# Nanobody substitutions against a bacterial YCII-related domain-containing protein

The target is a bacterial YCII-related domain-containing protein.

Target sequence: MHYVIYAYDHANALDRRMAARPAHIDYVGQLKAAGKFLLGGALLDPAGNMIGSMLILNLETEDELTTYLHTDPYIVQGVWDTIDIKPFRQANV

Starting nanobody, numbered sequentially rather than by an antibody scheme: QVQLQESGGGLVQAGGSLRLSCAVSGSIFNFDFMDWYRQAPGKQRELVASLSSSGSTKYADSVKGRFTITRDNAKNTVYLQMNSLKPEDTAVYYCHALRLVFSPGGLALLYWGQGTQVTVSS

This is the structural model for those sequences.
């Protein structure tokens, strides 16, 4: 099952985001190597500042989703405040 | 507003015990997970223990057999019993709650406490 994830940072999270970012990138790289990551990046405000993240993950079970929610450095280090998760089907185009 | 407040930290000699408490206010006590994390100086925050709403538990390998997570629904409180403490257990300990709304997708709500210091002297 593919999931689209929109995650929004805490109001004062920039320093925590920058500190956690190397670990987050490394973790996402591990997900990609396991075939569990399709696309992701920073959400920006109109001035170009990072305010959140968007990811598309490929997770087979609810246990894998739970593991993700306990593992991602942006979750573990308290960067993200709110996470919106939807099942997702890519269009054939 | 949901608030998580840790207490019970302090200074303890190696081999000693502490019990941390995390009191939850401002919401129904219906989280899918209640967790303890810790952060030692200069290190990243790490999961210590996790307790699901069904009663399943998980522990970091470094604390297995020494730490026990429990909950008291009547008091809206989660506990971390820490036995046989070692200097490497020195950290700020954080309470964390996870609530999944509209599972299997939907909204993940994340709540953090302010942390309580645990210092284990040799």

All structures and outcomes below are computed predictions, and none has been tested by experiment.

## CDR3 and the target's strand

Round 1 made the substitution L107->I in the nanobody's CDR3, and the calculation was essentially indifferent to it. L107 had rested against D84, on a strand of the target. Isoleucine, which branches closer to the backbone, only grazed target I83, D84 and I85, and the nanobody's framework R45 stopped leaning on target Q77. The exact fit of this side chain seemed to matter little, and the starting sequence remained the best design so far.

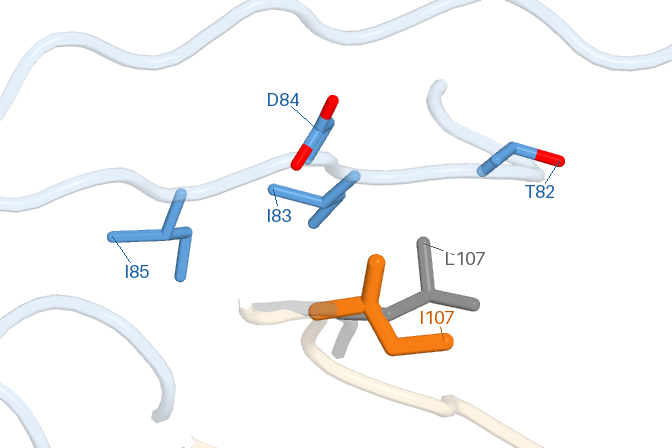
L107->I beside target T82, I83, D84 and I85, with the old side chain in gray, the new one in orange and target residues in blue. Each close-up shows one of several predicted models, with close polar atoms joined by dashes; only those that persist from model to model count as bonds in the text.

Round 2 paired P104->M with L110->Y in CDR3, a combination disfavored by the calculation. P104 had only brushed target E62, whereas L110 had nestled against the hydrophobic target residues I75 and I83. The variant could not be placed reliably on the target. Removing a proline can loosen a loop, and tyrosine might crowd a site that held leucine, but this round could not separate the two.

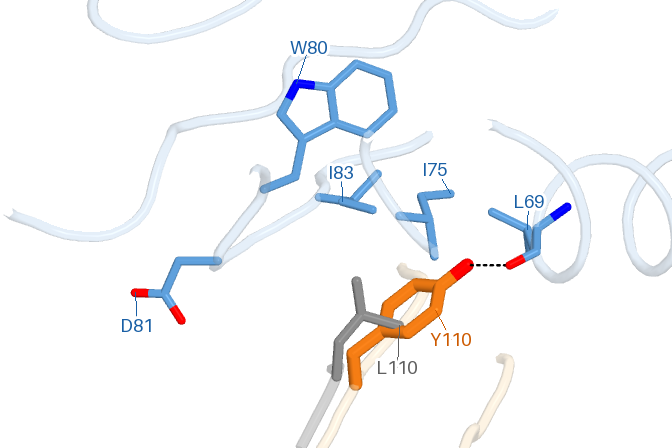
L110->Y among target L69, I75, W80, D81 and I83.

The calculation also disfavored round 3, which combined L98->N, G105->Y and L107->V in CDR3. L98 had lain against target L69, G105 had skimmed target I85 and P87, and L107 had met target D84. No dependable binding geometry emerged. A polar asparagine beside a leucine was one plausible cost, and a bulky ring in place of a flexible glycine was another.

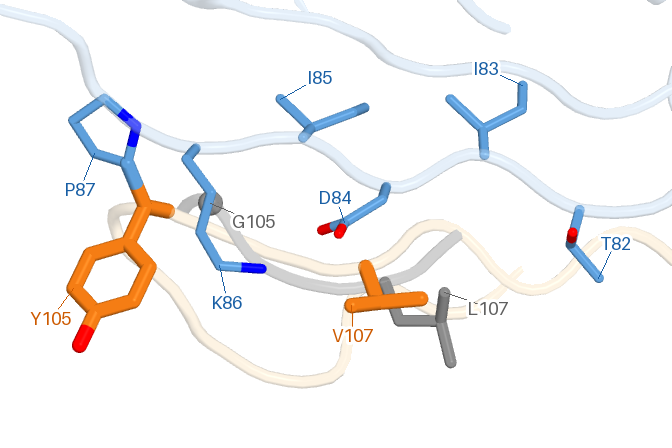
G105->Y and L107->V along target residues T82 to P87.

In round 4, S50->H in CDR2 and L110->P in CDR3 were together disfavored. S50 had been in faint contact with target H70, and L110 had covered target I75 and I83. The modelled complex became too uncertain to show new contacts, so the loss could not be assigned to either substitution. The starting design stayed in place.

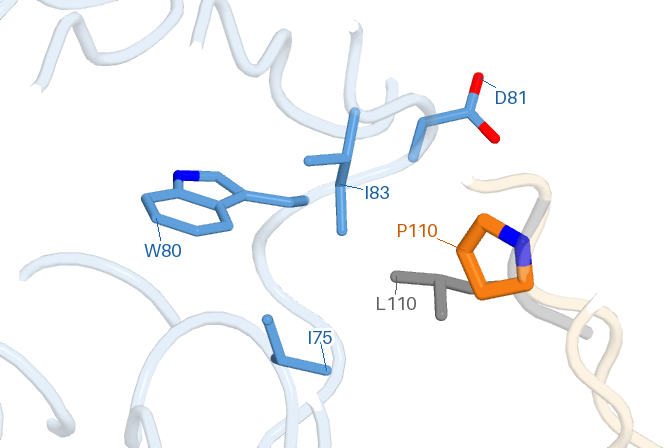
L110->P near target I75, W80, D81 and I83.

## Around the target's helix at T66 and H70

Round 5 tried K58->R in CDR2, and the calculation saw no real difference. Neither lysine nor arginine kept a steady contact with the target. Exchanging one positive side chain for another at the rim of the interface apparently changed little, and K58 was kept.

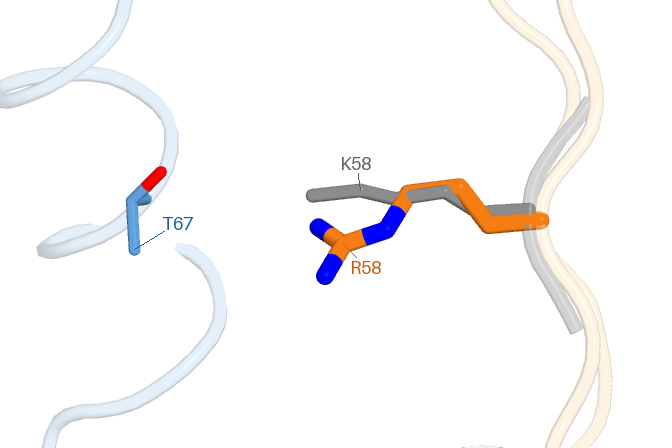
K58->R near target T67.

S50->D, in round 6, was likewise neither favored nor disfavored. Where the CDR2 serine had only just reached target H70, aspartate formed a hydrogen bond to it. A carboxylate is a natural partner for histidine, but the nanobody's D35 already bonded to H70 in the starting design, so another partner may have added little. The substitution was not carried forward.

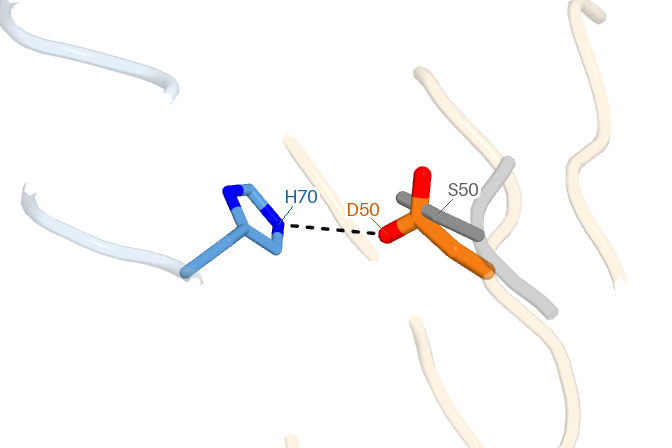
S50->D beside target H70.

Round 7 introduced L100->W and G105->E in CDR3 and was disfavored by the calculation. L100 had lightly touched target L69, and G105 had passed close to target I85 and P87. The variant had no well-defined placement. Tryptophan may have been too large for the space beside the helix, or glutamate unsuited to the glycine's nonpolar surroundings.

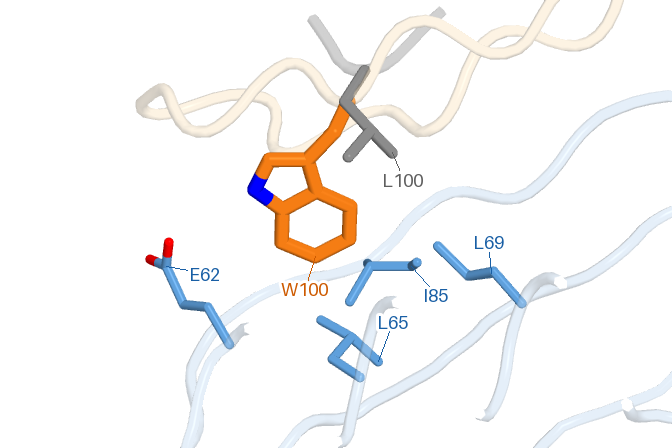
L100->W with target E62, L65, L69 and I85.

For round 8, F33->Y in CDR1 joined S50->T and K58->G in CDR2, with a neutral result. Y33 sat against target T66 and H70 just as phenylalanine had, suggesting that the shared aromatic ring made the contact. T50 still only grazed H70, and position 58 still had no steady partner. None of these substitutions was kept.

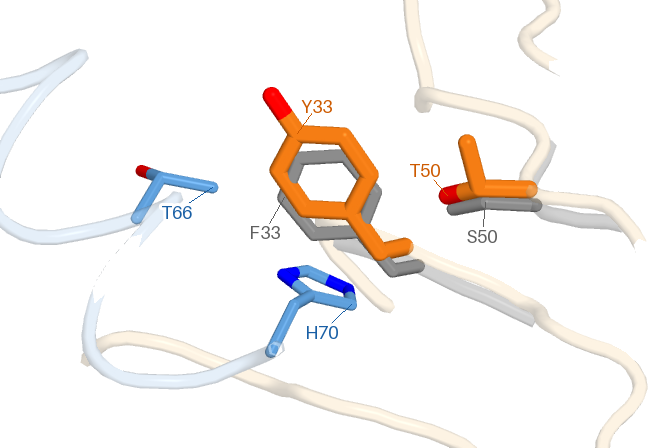
F33->Y and S50->T facing target T66 and H70.

## CDR3 between helix and strand

Round 9 tested L110->Y alone, and the calculation disfavored it. Leucine's fit against target I75 and I83 gave way to a complex that could not be modelled with confidence. Tyrosine was therefore enough to cause a loss without the P104->M of round 2. Its rigid, hydroxyl-tipped ring probably fitted this hydrophobic patch less well than an aliphatic side chain.

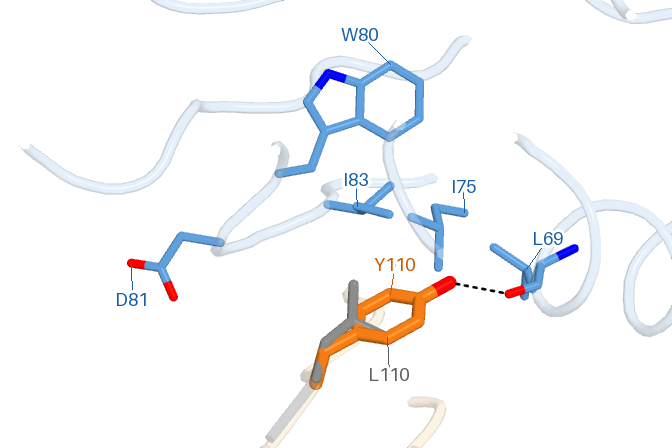
L110->Y shown with target L69, I75, W80, D81 and I83.

A108->S, the CDR3 substitution of round 10, was strongly favored by the calculation. Like alanine, serine lay against target I83 and formed a main-chain hydrogen bond with it, the kind that joins neighboring strands. The differences were elsewhere. The nanobody's F102 settled onto target I85 and P87, and its S50 gained a hydrogen bond to target H70. Meanwhile, G106 lost its main-chain bond with target I85, L110 eased off target I75, and R45 no longer rested on target Q77.

The added hydroxyl may have encouraged a different seating of the loop, although the contacts at position 108 did not themselves explain the gain. This variant became the best design so far.

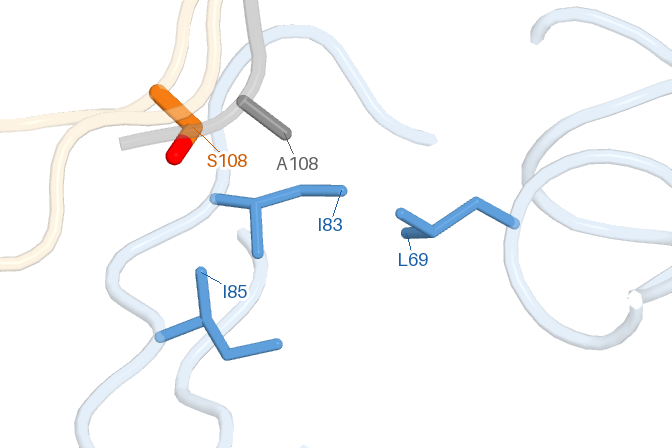
A108->S with target L69, I83 and I85.

Round 11 added F102->I and L109->K in CDR3, and the calculation favored the pair. F102 had spanned target Y3, I85 and P87, while the smaller isoleucine fitted against target L65 and P87. L109 had lacked a steady partner, but lysine formed a salt bridge with target D81 and lay along target T82.

Nearby, the nanobody's S103 gained a main-chain bond with target I85 and rested against target K86, and L110 returned to target I75. The backbone bonds from S103 and G106 to K86 were lost, as was the snug contact of L100 with target L69. Placing a positive charge beside an aspartate was a plausible source of the gain, though neither substitution was isolated. Both were carried forward.

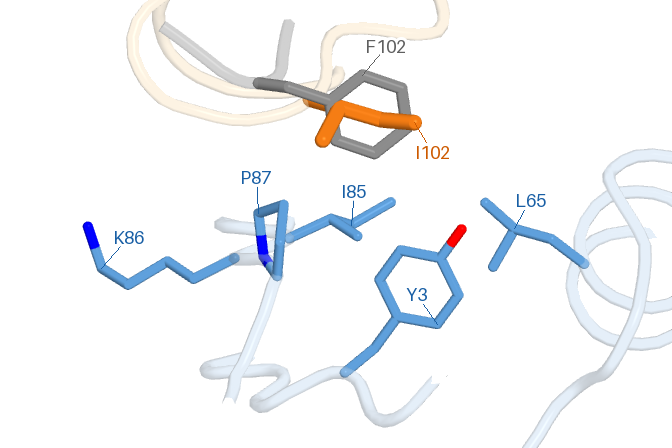
F102->I among target Y3, L65, I85, K86 and P87.

Round 12 brought L100->Y, V101->S and L110->P into CDR3, and this set was favored too. L100 had only skimmed the target's helix. Tyrosine lay across target L65, T66 and L69 and hydrogen-bonded to target E62, a site suited to a ring with a polar tip. S101, like valine, only brushed target I85. P110 kept leucine's contacts with target I75 and I83 but gave up target W80 and a main-chain bond with target D81, as might be expected of a residue with no backbone NH.

In the nanobody's framework, Y37 and R45 gained hydrogen bonds to the backbone of target H70 and V76 respectively, while R45 lost its bond to target Q77. I102 reached target E62, and S103 gave up the contacts it had gained in round 11. Y100 offered the most visible explanation, but the credit belonged to the set, which became the best design so far. Proline at 110, part of a disfavored pair in round 4, was evidently acceptable in this setting.

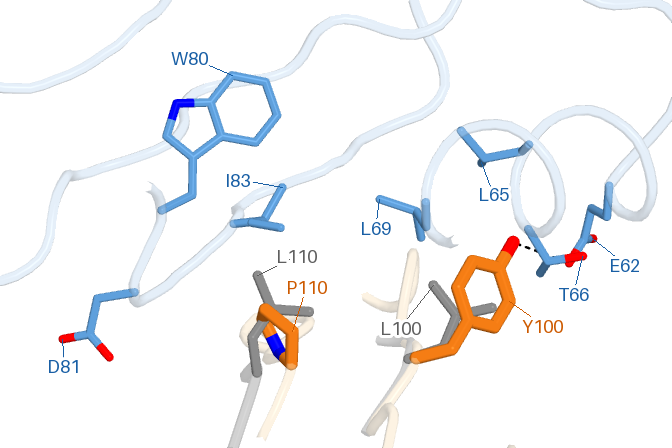
L110->P and L100->Y with target E62, L65, T66, L69, W80, D81 and I83.

The calculation strongly disfavored S101->T in round 13. Both residues made only glancing contact with target I85. Around them, the nanobody's Y100 lost target L65, I102 shifted from target E62 to L65, and S103 regained its main-chain bond with target I85 and changed how it bonded to target K86. These shifts did not clearly account for so large a loss. Nor was branching a sufficient explanation, since earlier designs had carried valine here. S101 was retained.

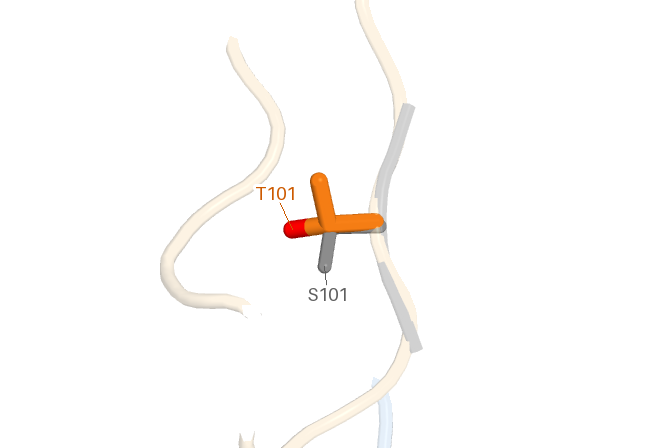
S101->T, with no target residue close enough to be drawn.

## Polar and nonpolar contacts across the interface

Round 14 combined F33->Y, S50->G and K109->Q, which the calculation disfavored. Y33 again preserved the contacts with target T66 and H70, while G50 lost serine's faint touch on H70. K109 had formed a salt bridge with target D81 and bonded to its backbone, whereas neutral glutamine offered only hydrogen bonding to that residue. Losing the charge pairing was a likely cost, consistent with round 11, though it was not tested alone. The round 12 design was kept.

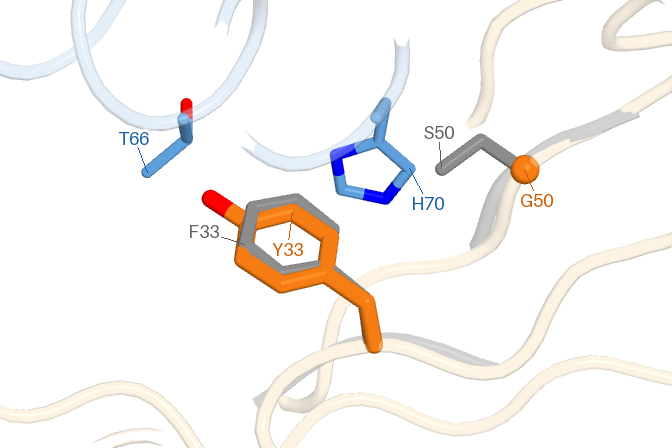
F33->Y and S50->G near target T66 and H70.

H96->K and I102->T, both in CDR3, were disfavored in round 15. H96 had grazed target H70, and lysine made only loose contacts with target L69, H70 and I75. I102 had covered target E62, I85 and P87, but threonine held only I85. The nanobody's P110 and W112 also lost contacts with target I75, despite gains by Q44 and R45 at target Q77 and by Y100 at E62. A smaller, more polar residue at 102 may have left too much nonpolar surface uncovered, and neither substitution was adopted.

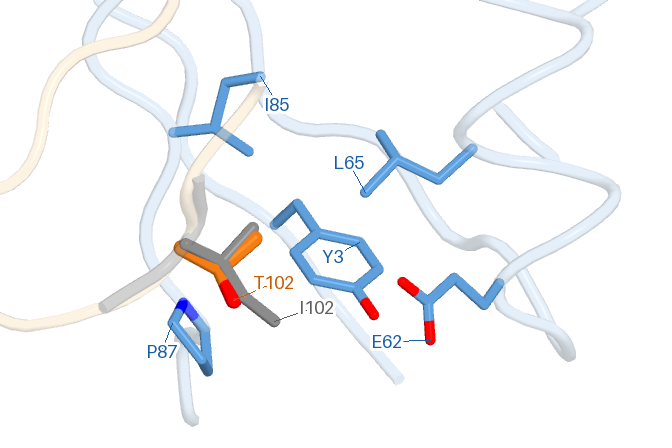
I102->T with target Y3, E62, L65, I85 and P87.

Round 16 made S101->G, G106->I and L107->D in CDR3 and was heavily disfavored by the calculation. S101 had been at the edge of target I85, the G106 backbone had bonded to target K86, and L107 had lain against target D84. No trustworthy complex was predicted. Aspartate could have repelled D84, and moving the glycine's flexibility from 106 to 101 could have reshaped the loop. The best design so far was unchanged.

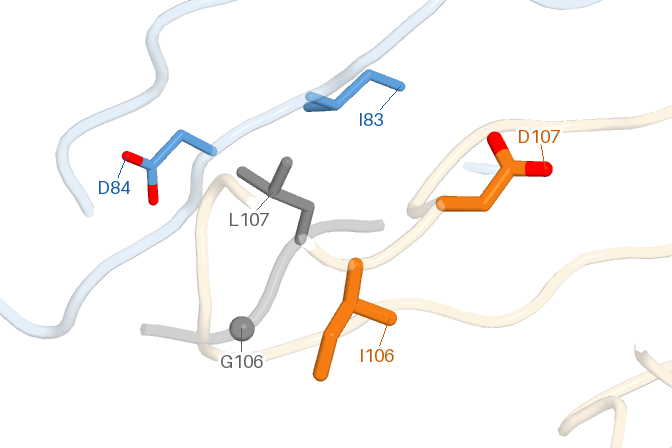
L107->D and G106->I near target I83 and D84, with the variant laid onto the earlier design's pose.

In round 17, K58->R with P110->W was strongly disfavored. R58 formed a hydrogen bond to target T67, which lysine had only approached. W110 kept proline's contacts with target I75 and I83, spread onto target W80 and D81, and bonded to the W80 backbone. The nanobody's L47, Y100 and S108 also gained packing. However, Y100 lost target L65, I102 lost target E62, and K109 lost its bond to the D81 backbone.

Added contacts thus did not guarantee a better prediction. Because K58->R had been neutral in an earlier background and L110->Y disfavored alone, the large ring at 110 was the likelier cause, perhaps by displacing the rest of the loop.

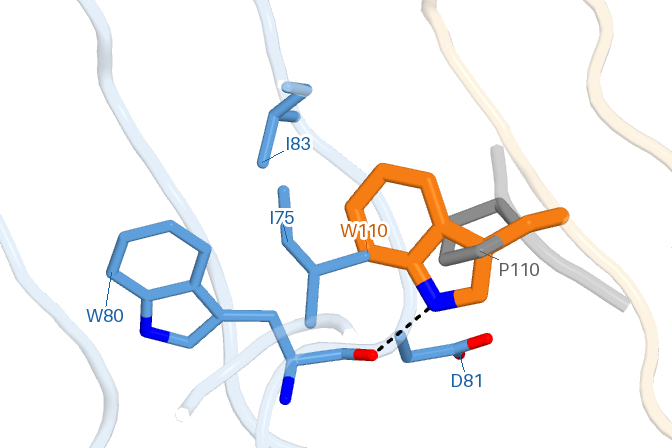
P110->W among target I75, W80, D81 and I83.

## The resulting complex

The best design overall came from round 12 and carried L100->Y, V101->S, F102->I, A108->S, L109->K and L110->P, all in CDR3. The calculation strongly favored it over the starting nanobody and predicted its interface with confidence.

Its sequence: QVQLQESGGGLVQAGGSLRLSCAVSGSIFNFDFMDWYRQAPGKQRELVASLSSSGSTKYADSVKGRFTITRDNAKNTVYLQMNSLKPEDTAVYYCHALRYSISPGGLSKPYWGQGTQVTVSS

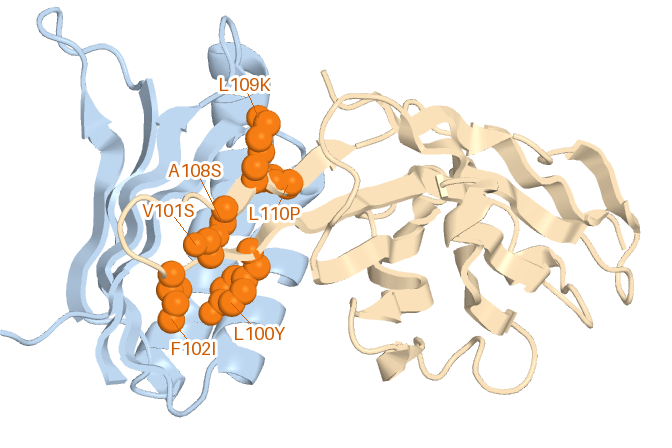
The whole final complex, with the target in pale blue, the nanobody in pale orange and side chains that differ from the start as orange spheres.

## What this target wants from a binder

Along the target's strand, the predictions favored a loop that paired its backbone with I83 and hydrogen-bonded to K86. Serine at nanobody position 108 was the only substitution favored on its own. The favored sets placed a positive charge at 109 opposite target D81 and a hydrophobic side chain at 102 over target I85 and P87.

On the helical side, the preferred design used tyrosine at 100 to cover target L65, T66 and L69 and bond to E62. The nanobody's L98 met target L69, and an aromatic ring at 33 and aspartate at 35 engaged target H70. Framework Y37, R45 and W112 gathered around target V76, while leucine or proline at 110 covered target I75 and I83. The tested changes at nanobody positions 50 and 58 brought no predicted benefit.

The predictions argued most directly against tyrosine at nanobody position 110 and threonine at 101. On the weaker evidence of combined substitutions, they also favored avoiding tryptophan at 100 or 110, a polar residue at 98 or 102, loss of the charge at 109, an acid at 107 facing target D84, and replacement of the glycines at 105 and 106.